The target is myotubularin-related protein 9.

Target sequence: MEFAELIKTPRVDGVVLHRPFLPTVEGTLCLTGHHLILSSRQDNTEELWLLHSNIDSIEKRFVGSLGSIIVKCKDLRVIQLDIPGMDECLNIASSIEVKASAPDLHHDP

Starting minibinder sequence: MSEEEKYYKKILEKIIKAFENGKLEILKDNPKLFKDSLDFFGDLYKAVIKLDNPELRRLFKKIKKHWYKFQSKYFFKNQ

Predicted complex (target, then binder):
Amino acid sequence: MEFAELIKTPRVDGVVLHRPFLPTVEGTLCLTGHHLILSSRQDNTEELWLLHSNIDSIEKRFVGSLGSIIVKCKDLRVIQLDIPGMDECLNIASSIEVKASAPDLHHDP
Amino acid sequence: MSEEEKYYKKILEKIIKAFENGKLEILKDNPKLFKDSLDFFGDLYKAVIKLDNPELRRLFKKIKKHWYKFQSKYFFKNQ
């Protein structure tokens, strides 16, 4: 068992980010200990950095083999992540739910 | 209640009323106003957290419900 497997961070290529009124961004989604990160290979494309503790809830949607995650933030931002592959989408959604439920959510409205 | 808390309570109540009266429906067609509203809501969230007042949190939760419903209706429906 390699040490890296004990602290493995989920990564998924080909994720498409949707935000109201903004162009879509295709990139690699990574869930670290504290952040959901979407990074693109294209120059001048700003990375998305979203604290897990800022996530209020998520909603999953599936059309065929394409999975989408609607991320609803405590500061009222909403984004959508289109993830290629149902298994990958389910794994990412589960990881987000676990990380978003961390102790940083002591003050529940 | 402090004066700052009274100030934010009035703001939060006005926003709730604006949602209920349909006055914020214009945000679906106005990117600049939408962006300004997001920035404003972010500042409100920070203030509500800082003040740590249960009444302000309750009012903000109502705004959250309206805002999610609005965005789901206009921006994330049937992607």
């Amino acid at each position: 068992m390699e040490f890296a497997e004990l602290i493995k961070t989920p990564r998924v290529d080909g994720v498409v980010l949707h935000r109201p009124f903004l162009p879509t961004v295709e990139g690699t989604l990574c869930l670290t200990g504290h952040h959901l990160i979407l990074s693109s290979r294209q120059d001048n494309t700003e990375e998305l950095w979203l604290l897990h503790s800022n996530i209020d809830s998520i909603e999953k949607r599936f059309v065929g083999s394409l999975g989408s995650i609607i991320v609803k933030c405590k500061d009222l931002r909403v984004i959508q992540l289109d993830i290629p592959g149902m298994d990958e989408c389910l794994n990412i959604a589960s990881s987000i739910e676990v990380k978003a439920s961390a102790p940083d959510l002591h003050h529940d409205p | 209640m402090s004066e700052e808390e009274k100030y934010y309570k009035k703001i939060l109540e006005k926003i709730i009323k604006a949602f209920e009266n349909g006055k914020l429906e214009i945000l679906k067609d106005n990117p600049k106003l939408f962006k300004d509203s997001l920035d404003f809501f972010g500042d409100l969230y920070k203030a509500v957290i800082k003040l740590d007042n249960p009444e302000l949190r309750r009012l903000f939760k109502k705004i959250k419900k309206h805002w999610y419903k609005f965005q789901s209706k206009y921006f994330f429906k049937n992607q």

None of these binders was made or tested, so every structure and binding effect described here is a computed prediction.

## D29->V, Y45->E and F76->L

In the starting binder, D29 grazed target F21, Y45 rested on target K74 and D75, and F76 nestled among target P20, I70 and V78 through Q80. Mutating all three was a predicted setback. E45 lost the tyrosine's packing, while L76 kept much of its patch but lost a backbone hydrogen bond to target R61. A negative charge near target D75 may have been unwelcome, though no mutation was isolated.

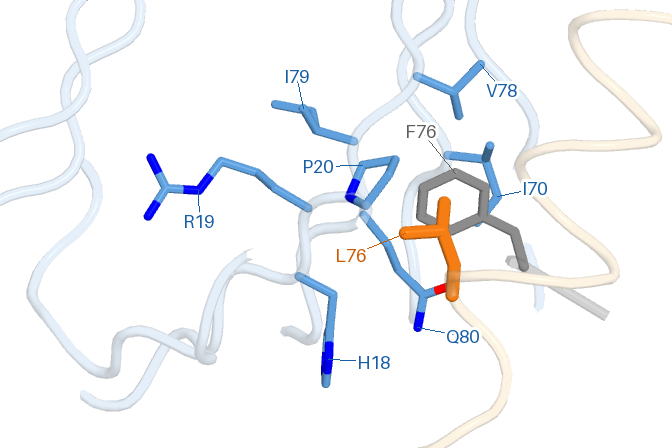
F76->L near target P20, I70 and V78, with the old side chain gray, the new one orange and target residues blue. Dashes in these pictures mark polar contacts in a single prediction; a bond that most other predictions lack is treated as absent in the text.

## K28->L, F75->K and K77->Q

Binder F75 lay against target P20 and F21, while K28 and K77 brushed target F21 and R61, respectively. Predicted engagement fell sharply relative to the running best. No reliable bound structure emerged, but a charged lysine was plausibly a poor partner for the two nonpolar rings that F75 had covered.

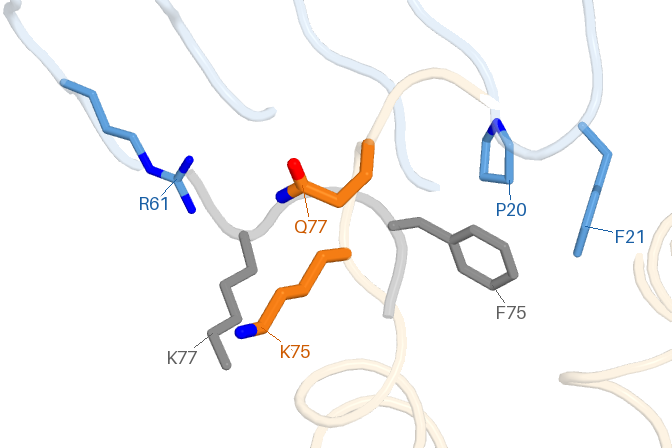
F75->K and K77->Q with target P20, F21 and R61.

## Y68->E, K77->N and Q79->L

Binder Y68 hydrogen-bonded to target D56 and the C73 backbone and leaned on K72, L76 and V78. Binder K77 and Q79 only skimmed target R61. This variant was modelled as an equivalent binder. E68 lost those hydrogen bonds and sat near the like-charged target D56, while L79 packed against target R61 and V63, perhaps compensating.

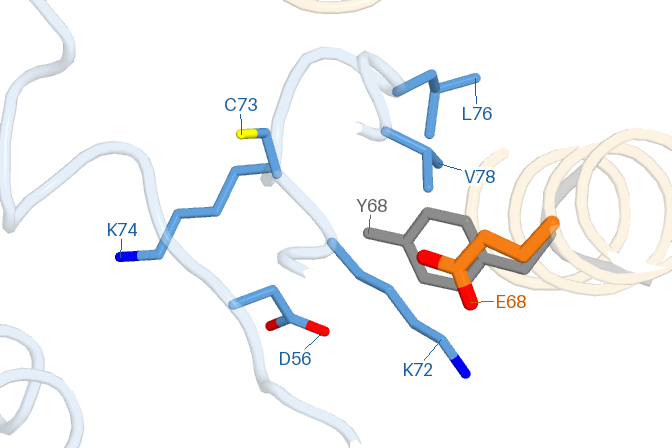
Y68->E among target D56, K72, C73 and L76.

## F41->L, I63->L and S72->D

Binder F41 packed against target L76, which I63 only grazed, and S72 lightly touched target R61. The predicted verdict was neutral for binding. Both leucines preserved the old contacts. D72 formed a salt bridge with target R61 but also approached target E59, so attraction and repulsion may have cancelled.

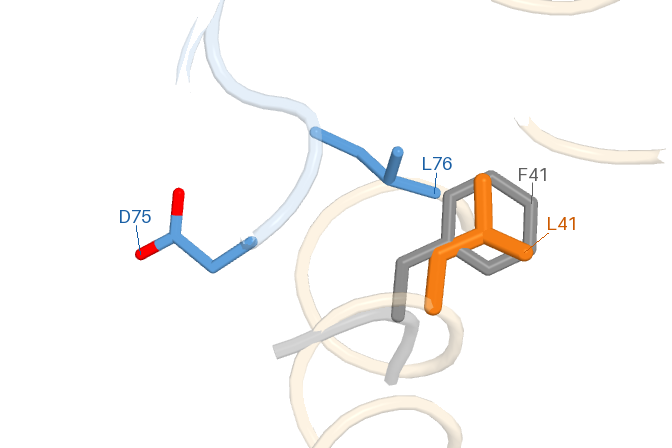
F41->L beside target D75 and L76.

## Q71->N and F76->E

Binder Q71 hydrogen-bonded to the target L76 backbone and touched V78, while F76 covered the patch around target I70 and V78. Under these mutations, predicted affinity moved downward. N71 lost the hydrogen bond, and E76 traded the ring's packing for a salt bridge with target R61. That ion pair probably could not replace broad nonpolar contact, although either mutation could have contributed.

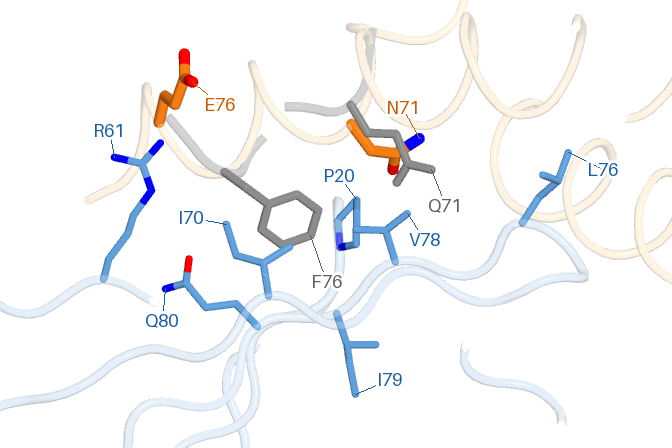
F76->E and Q71->N with target R61, I70, L76 and V78.

## R57->Q

R57, in the binder's fourth helix, had no lasting contact with the target. Its mutation was predicted to be a wash. Glutamine made no lasting contact either, which likely explains why removing the charge mattered little.

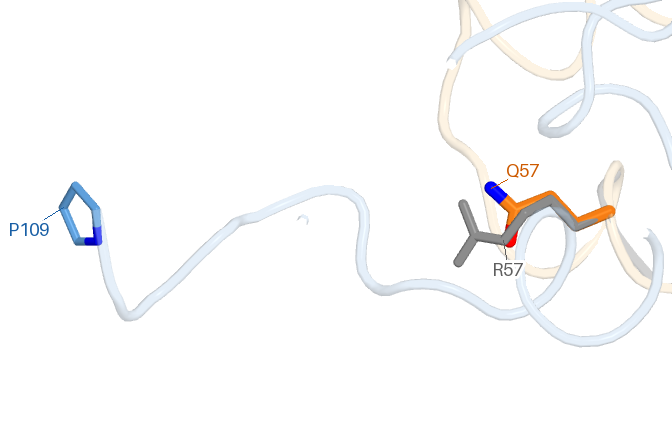
R57->Q with target P109.

## P31->G and D52->Q

Binder P31 sat against target F21, while loop residue D52 had no regular target partner. Modelled engagement was comparable to the running best. G31 only brushed target F21, suggesting that the proline's packing was dispensable here.

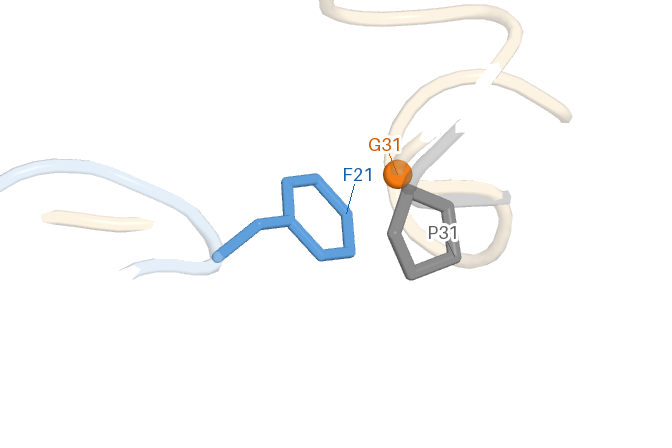
P31->G beside target F21.

## N30->E, F34->I and F41->Y

Binder N30 grazed target F21. In the third helix, F34 pressed against target P20 and F21, and F41 against target L76. The prediction was a severely impaired binder. It could not be placed on the target with confidence, leaving no new contacts to interpret. Losing the F34 ring is one plausible cause, but the added charge or hydroxyl could also have mattered.

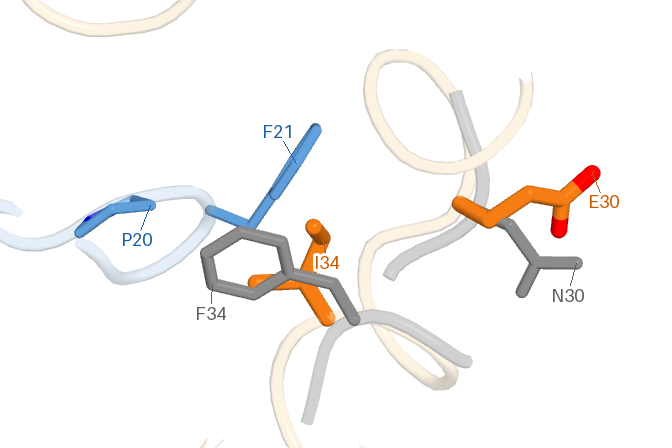
F34->I and N30->E near target P20 and F21.

## Y45->F

This mutation removed only the hydroxyl from binder Y45, which lay against target K74 and D75. It was computed to destabilize binding. F45 kept the same partners, and binder L38 even gained contact with target L76, so the contacts do not explain the loss. These charged surroundings may prefer a side chain with a polar tip.

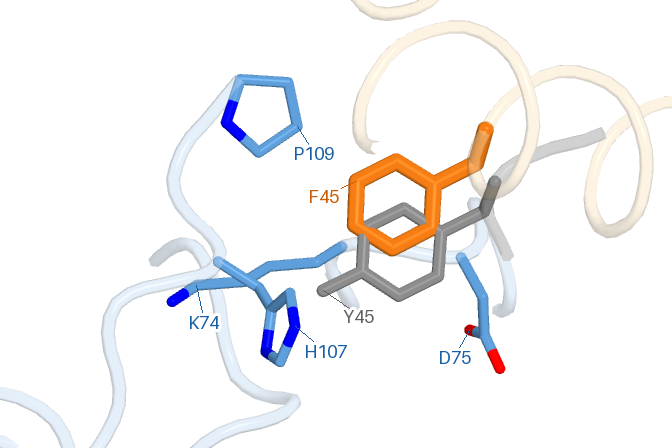
Y45->F with target K74, D75, H107 and P109.

## Y45->Q

The same tyrosine, resting on target K74 and D75, next became glutamine. Predicted affinity rose, and this variant became the running best. Q45 only skimmed target K74 and L76, but contacts shifted elsewhere. Binder L38 reached target L76 and Q71 gained a hydrogen bond to the target V78 backbone, while binder F41 and F76 gave up some contacts. A flexible, neutral amide may have suited this polar spot and let the binder settle differently.

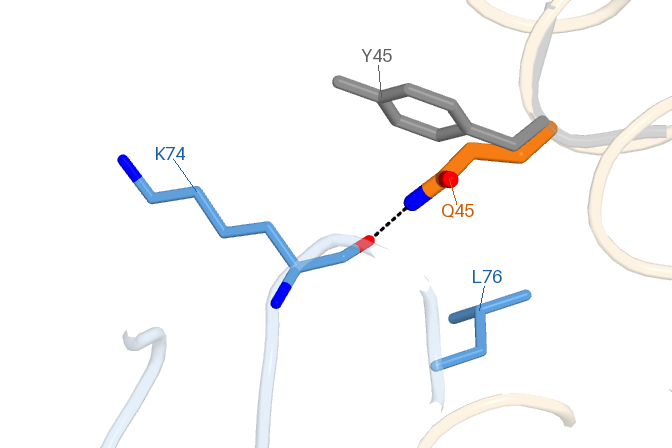
Y45->Q near target K74 and L76, with the old binder laid onto the new pose.

## F75->I

With Q45 carried forward, this mutation replaced the binder ring lying on target P20 and F21. It was a major predicted setback. I75 still touched target P20 but no longer packed against F21. As the only mutation, it suggests that hydrophobicity alone was insufficient here, and that the ring's reach or flat face mattered.

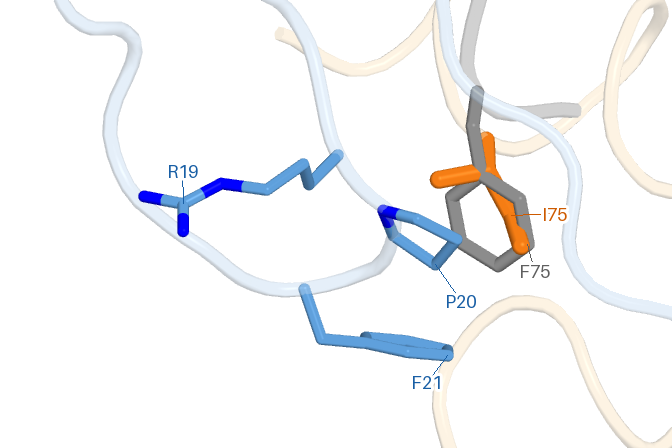
F75->I beside target R19, P20 and F21.

## Q45->S, F75->M and Q79->S

Binder Q45 brushed target K74 and L76, F75 covered target P20 and F21, and Q79 now leaned on target R61. Computed engagement dropped far below the running best. There was no dependable bound structure to inspect. The result fits a need for the F75 ring, although the serines may share the blame.

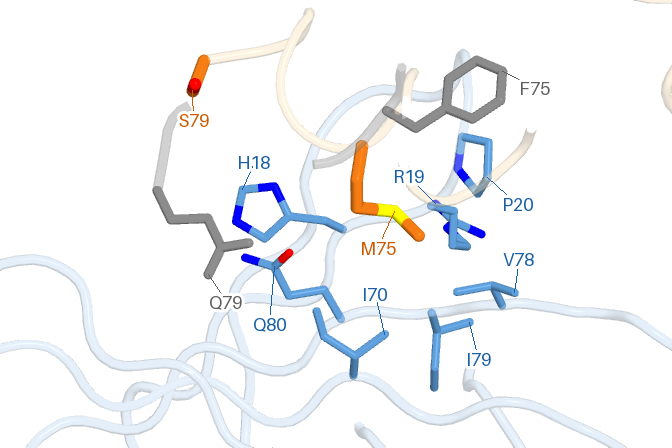
F75->M and Q79->S with target H18, R19, P20 and V78.

## E3->P and N78->Q

Neither E3 in the binder's first helix nor N78 in its tail held a steady target contact. The variant was predicted to bind about as well as the running best. P3 gained no partner and Q78 merely grazed target R61, so both probably stayed too peripheral to matter.

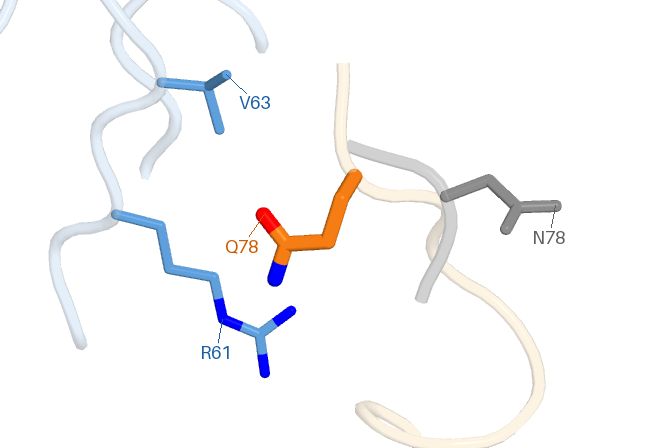
N78->Q near target R61 and V63.

## L38->V, F76->L and Q79->I

Binder L38 touched target L76 and R77, F76 spanned target H18, R19 and V78 through Q80, and Q79 met target R61. Together, the mutations were strongly destabilizing for modelled binding. V38 lost target L76, the leucine at 76 kept most of its patch, and I79 moved to target V63 and L66. Binder F60 also lost its packing against target L76, and Y68 its hydrogen bond to target D56. Smaller side chains may have loosened the fit.

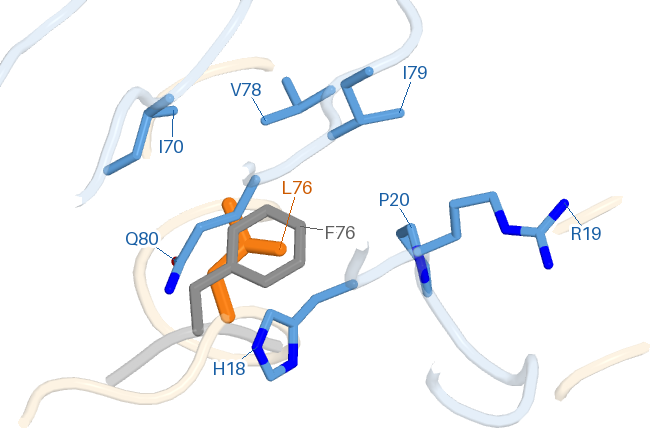
F76->L among target H18, I70, V78 and Q80.

## N78->Q

Binder N78, lacking a steady target partner, was now mutated alone. Predicted affinity stayed about where it was. Q78 found no lasting contact either, so the extra length apparently offered little in this setting.

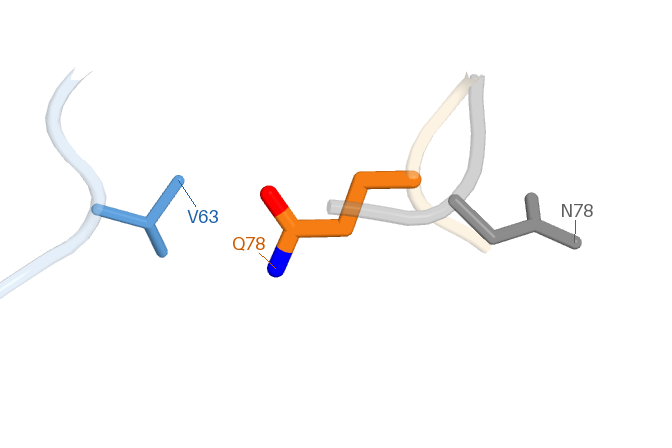
N78->Q with target V63.

## L27->E and F41->L

Binder L27, in the second helix, lightly touched target F21, and F41 by now only grazed target L76. The pair was a large predicted step backward. E27 lost its contact, L41 still grazed target L76, and binder F34 slipped off target P20. Since F41->L had been tolerated in another combination, suspicion leans toward E27, whose charge may have disturbed the binder's own packing.

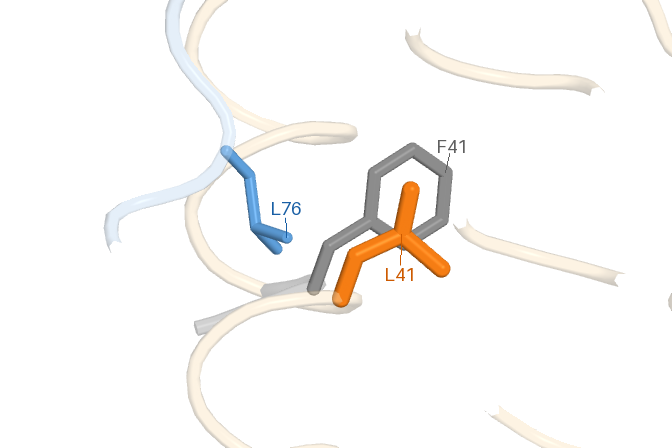
F41->L beside target L76.

## L33->K, L38->F and K64->R

Binder L33 had no steady target contact, L38 lay on target L76 and R77, and K64 paired with target D56 while touching L76. Predicted engagement improved, and all three mutations joined Q45 in the running best. The mutated positions kept the same contacts, while binder F76 regained target I70. A larger ring at 38 may have filled the space better, and arginine may have made a better salt bridge, but none of the three was tested alone.

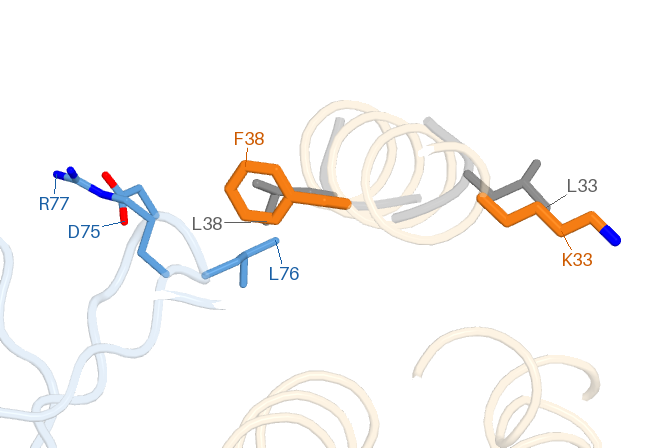
L38->F and L33->K with target D75, L76 and R77.

## Q71->N and N78->Q

Binder Q71 hydrogen-bonded to the target backbone at L76 and V78, while N78 skimmed target R61. The prediction was an improved binder, which became the running best. N71 lost both hydrogen bonds but still rested on target V78, and Q78 now packed against target R61. These contacts do not readily explain the gain. N78->Q had been neutral alone and Q71->N had been part of a setback, so the benefit may depend on their pairing or on the mutations already present.

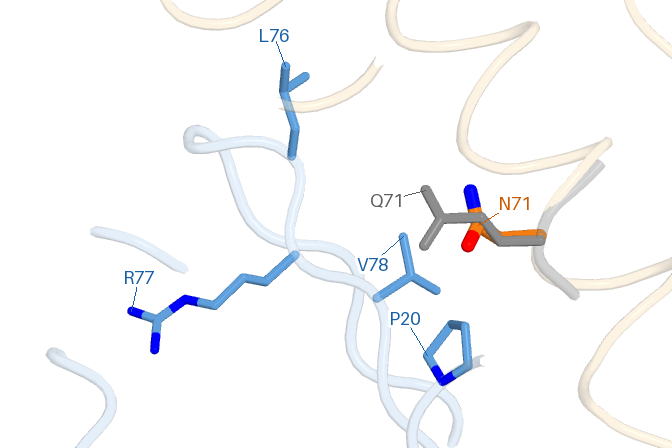
Q71->N near target P20, L76, R77 and V78.

## What this target wants

The best design carried L33->K, L38->F, Y45->Q, K64->R, Q71->N and N78->Q. It had a confidently modelled interface and was predicted to be a far better binder than the start.

Final sequence: MSEEEKYYKKILEKIIKAFENGKLEILKDNPKKFKDSFDFFGDLQKAVIKLDNPELRRLFKKIRKHWYKFNSKYFFKQQ

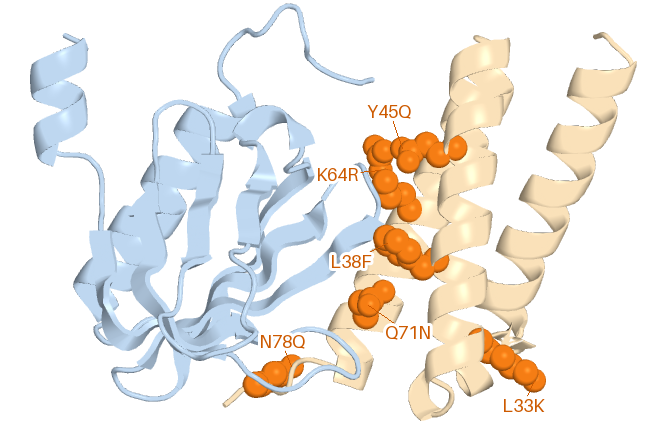
The final complex, with the target pale blue, the binder pale orange and side chains that differ from the start as orange spheres.

The predictions favor aromatic rings against the target's P20 and F21 loop. The evidence is clearest for binder F75, with less direct support for F34. They also favor keeping binder F76 on the patch around target I70 and V78 through Q80, although it was never mutated alone.

Around target L76, the preferred design placed large hydrophobic side chains at binder F38, F60 and W67. Binder R64 supplied a positive charge for target D56, and Y68 added hydrogen bonds, though one variant lost these without a net predicted cost. At binder position 45, the predictions favor neutral, polar glutamine, which ended up hydrogen-bonded to the target K74 backbone. The amides N71 and Q78 were favored as a pair, against target V78 and R61.

The predictions argue against replacing binder F75, even with hydrophobic isoleucine, and against phenylalanine at 45. More tentatively, because these mutations came in groups, they discourage smaller side chains at binder positions 34, 38 and 76, and negative charges at 27, 45 and 76.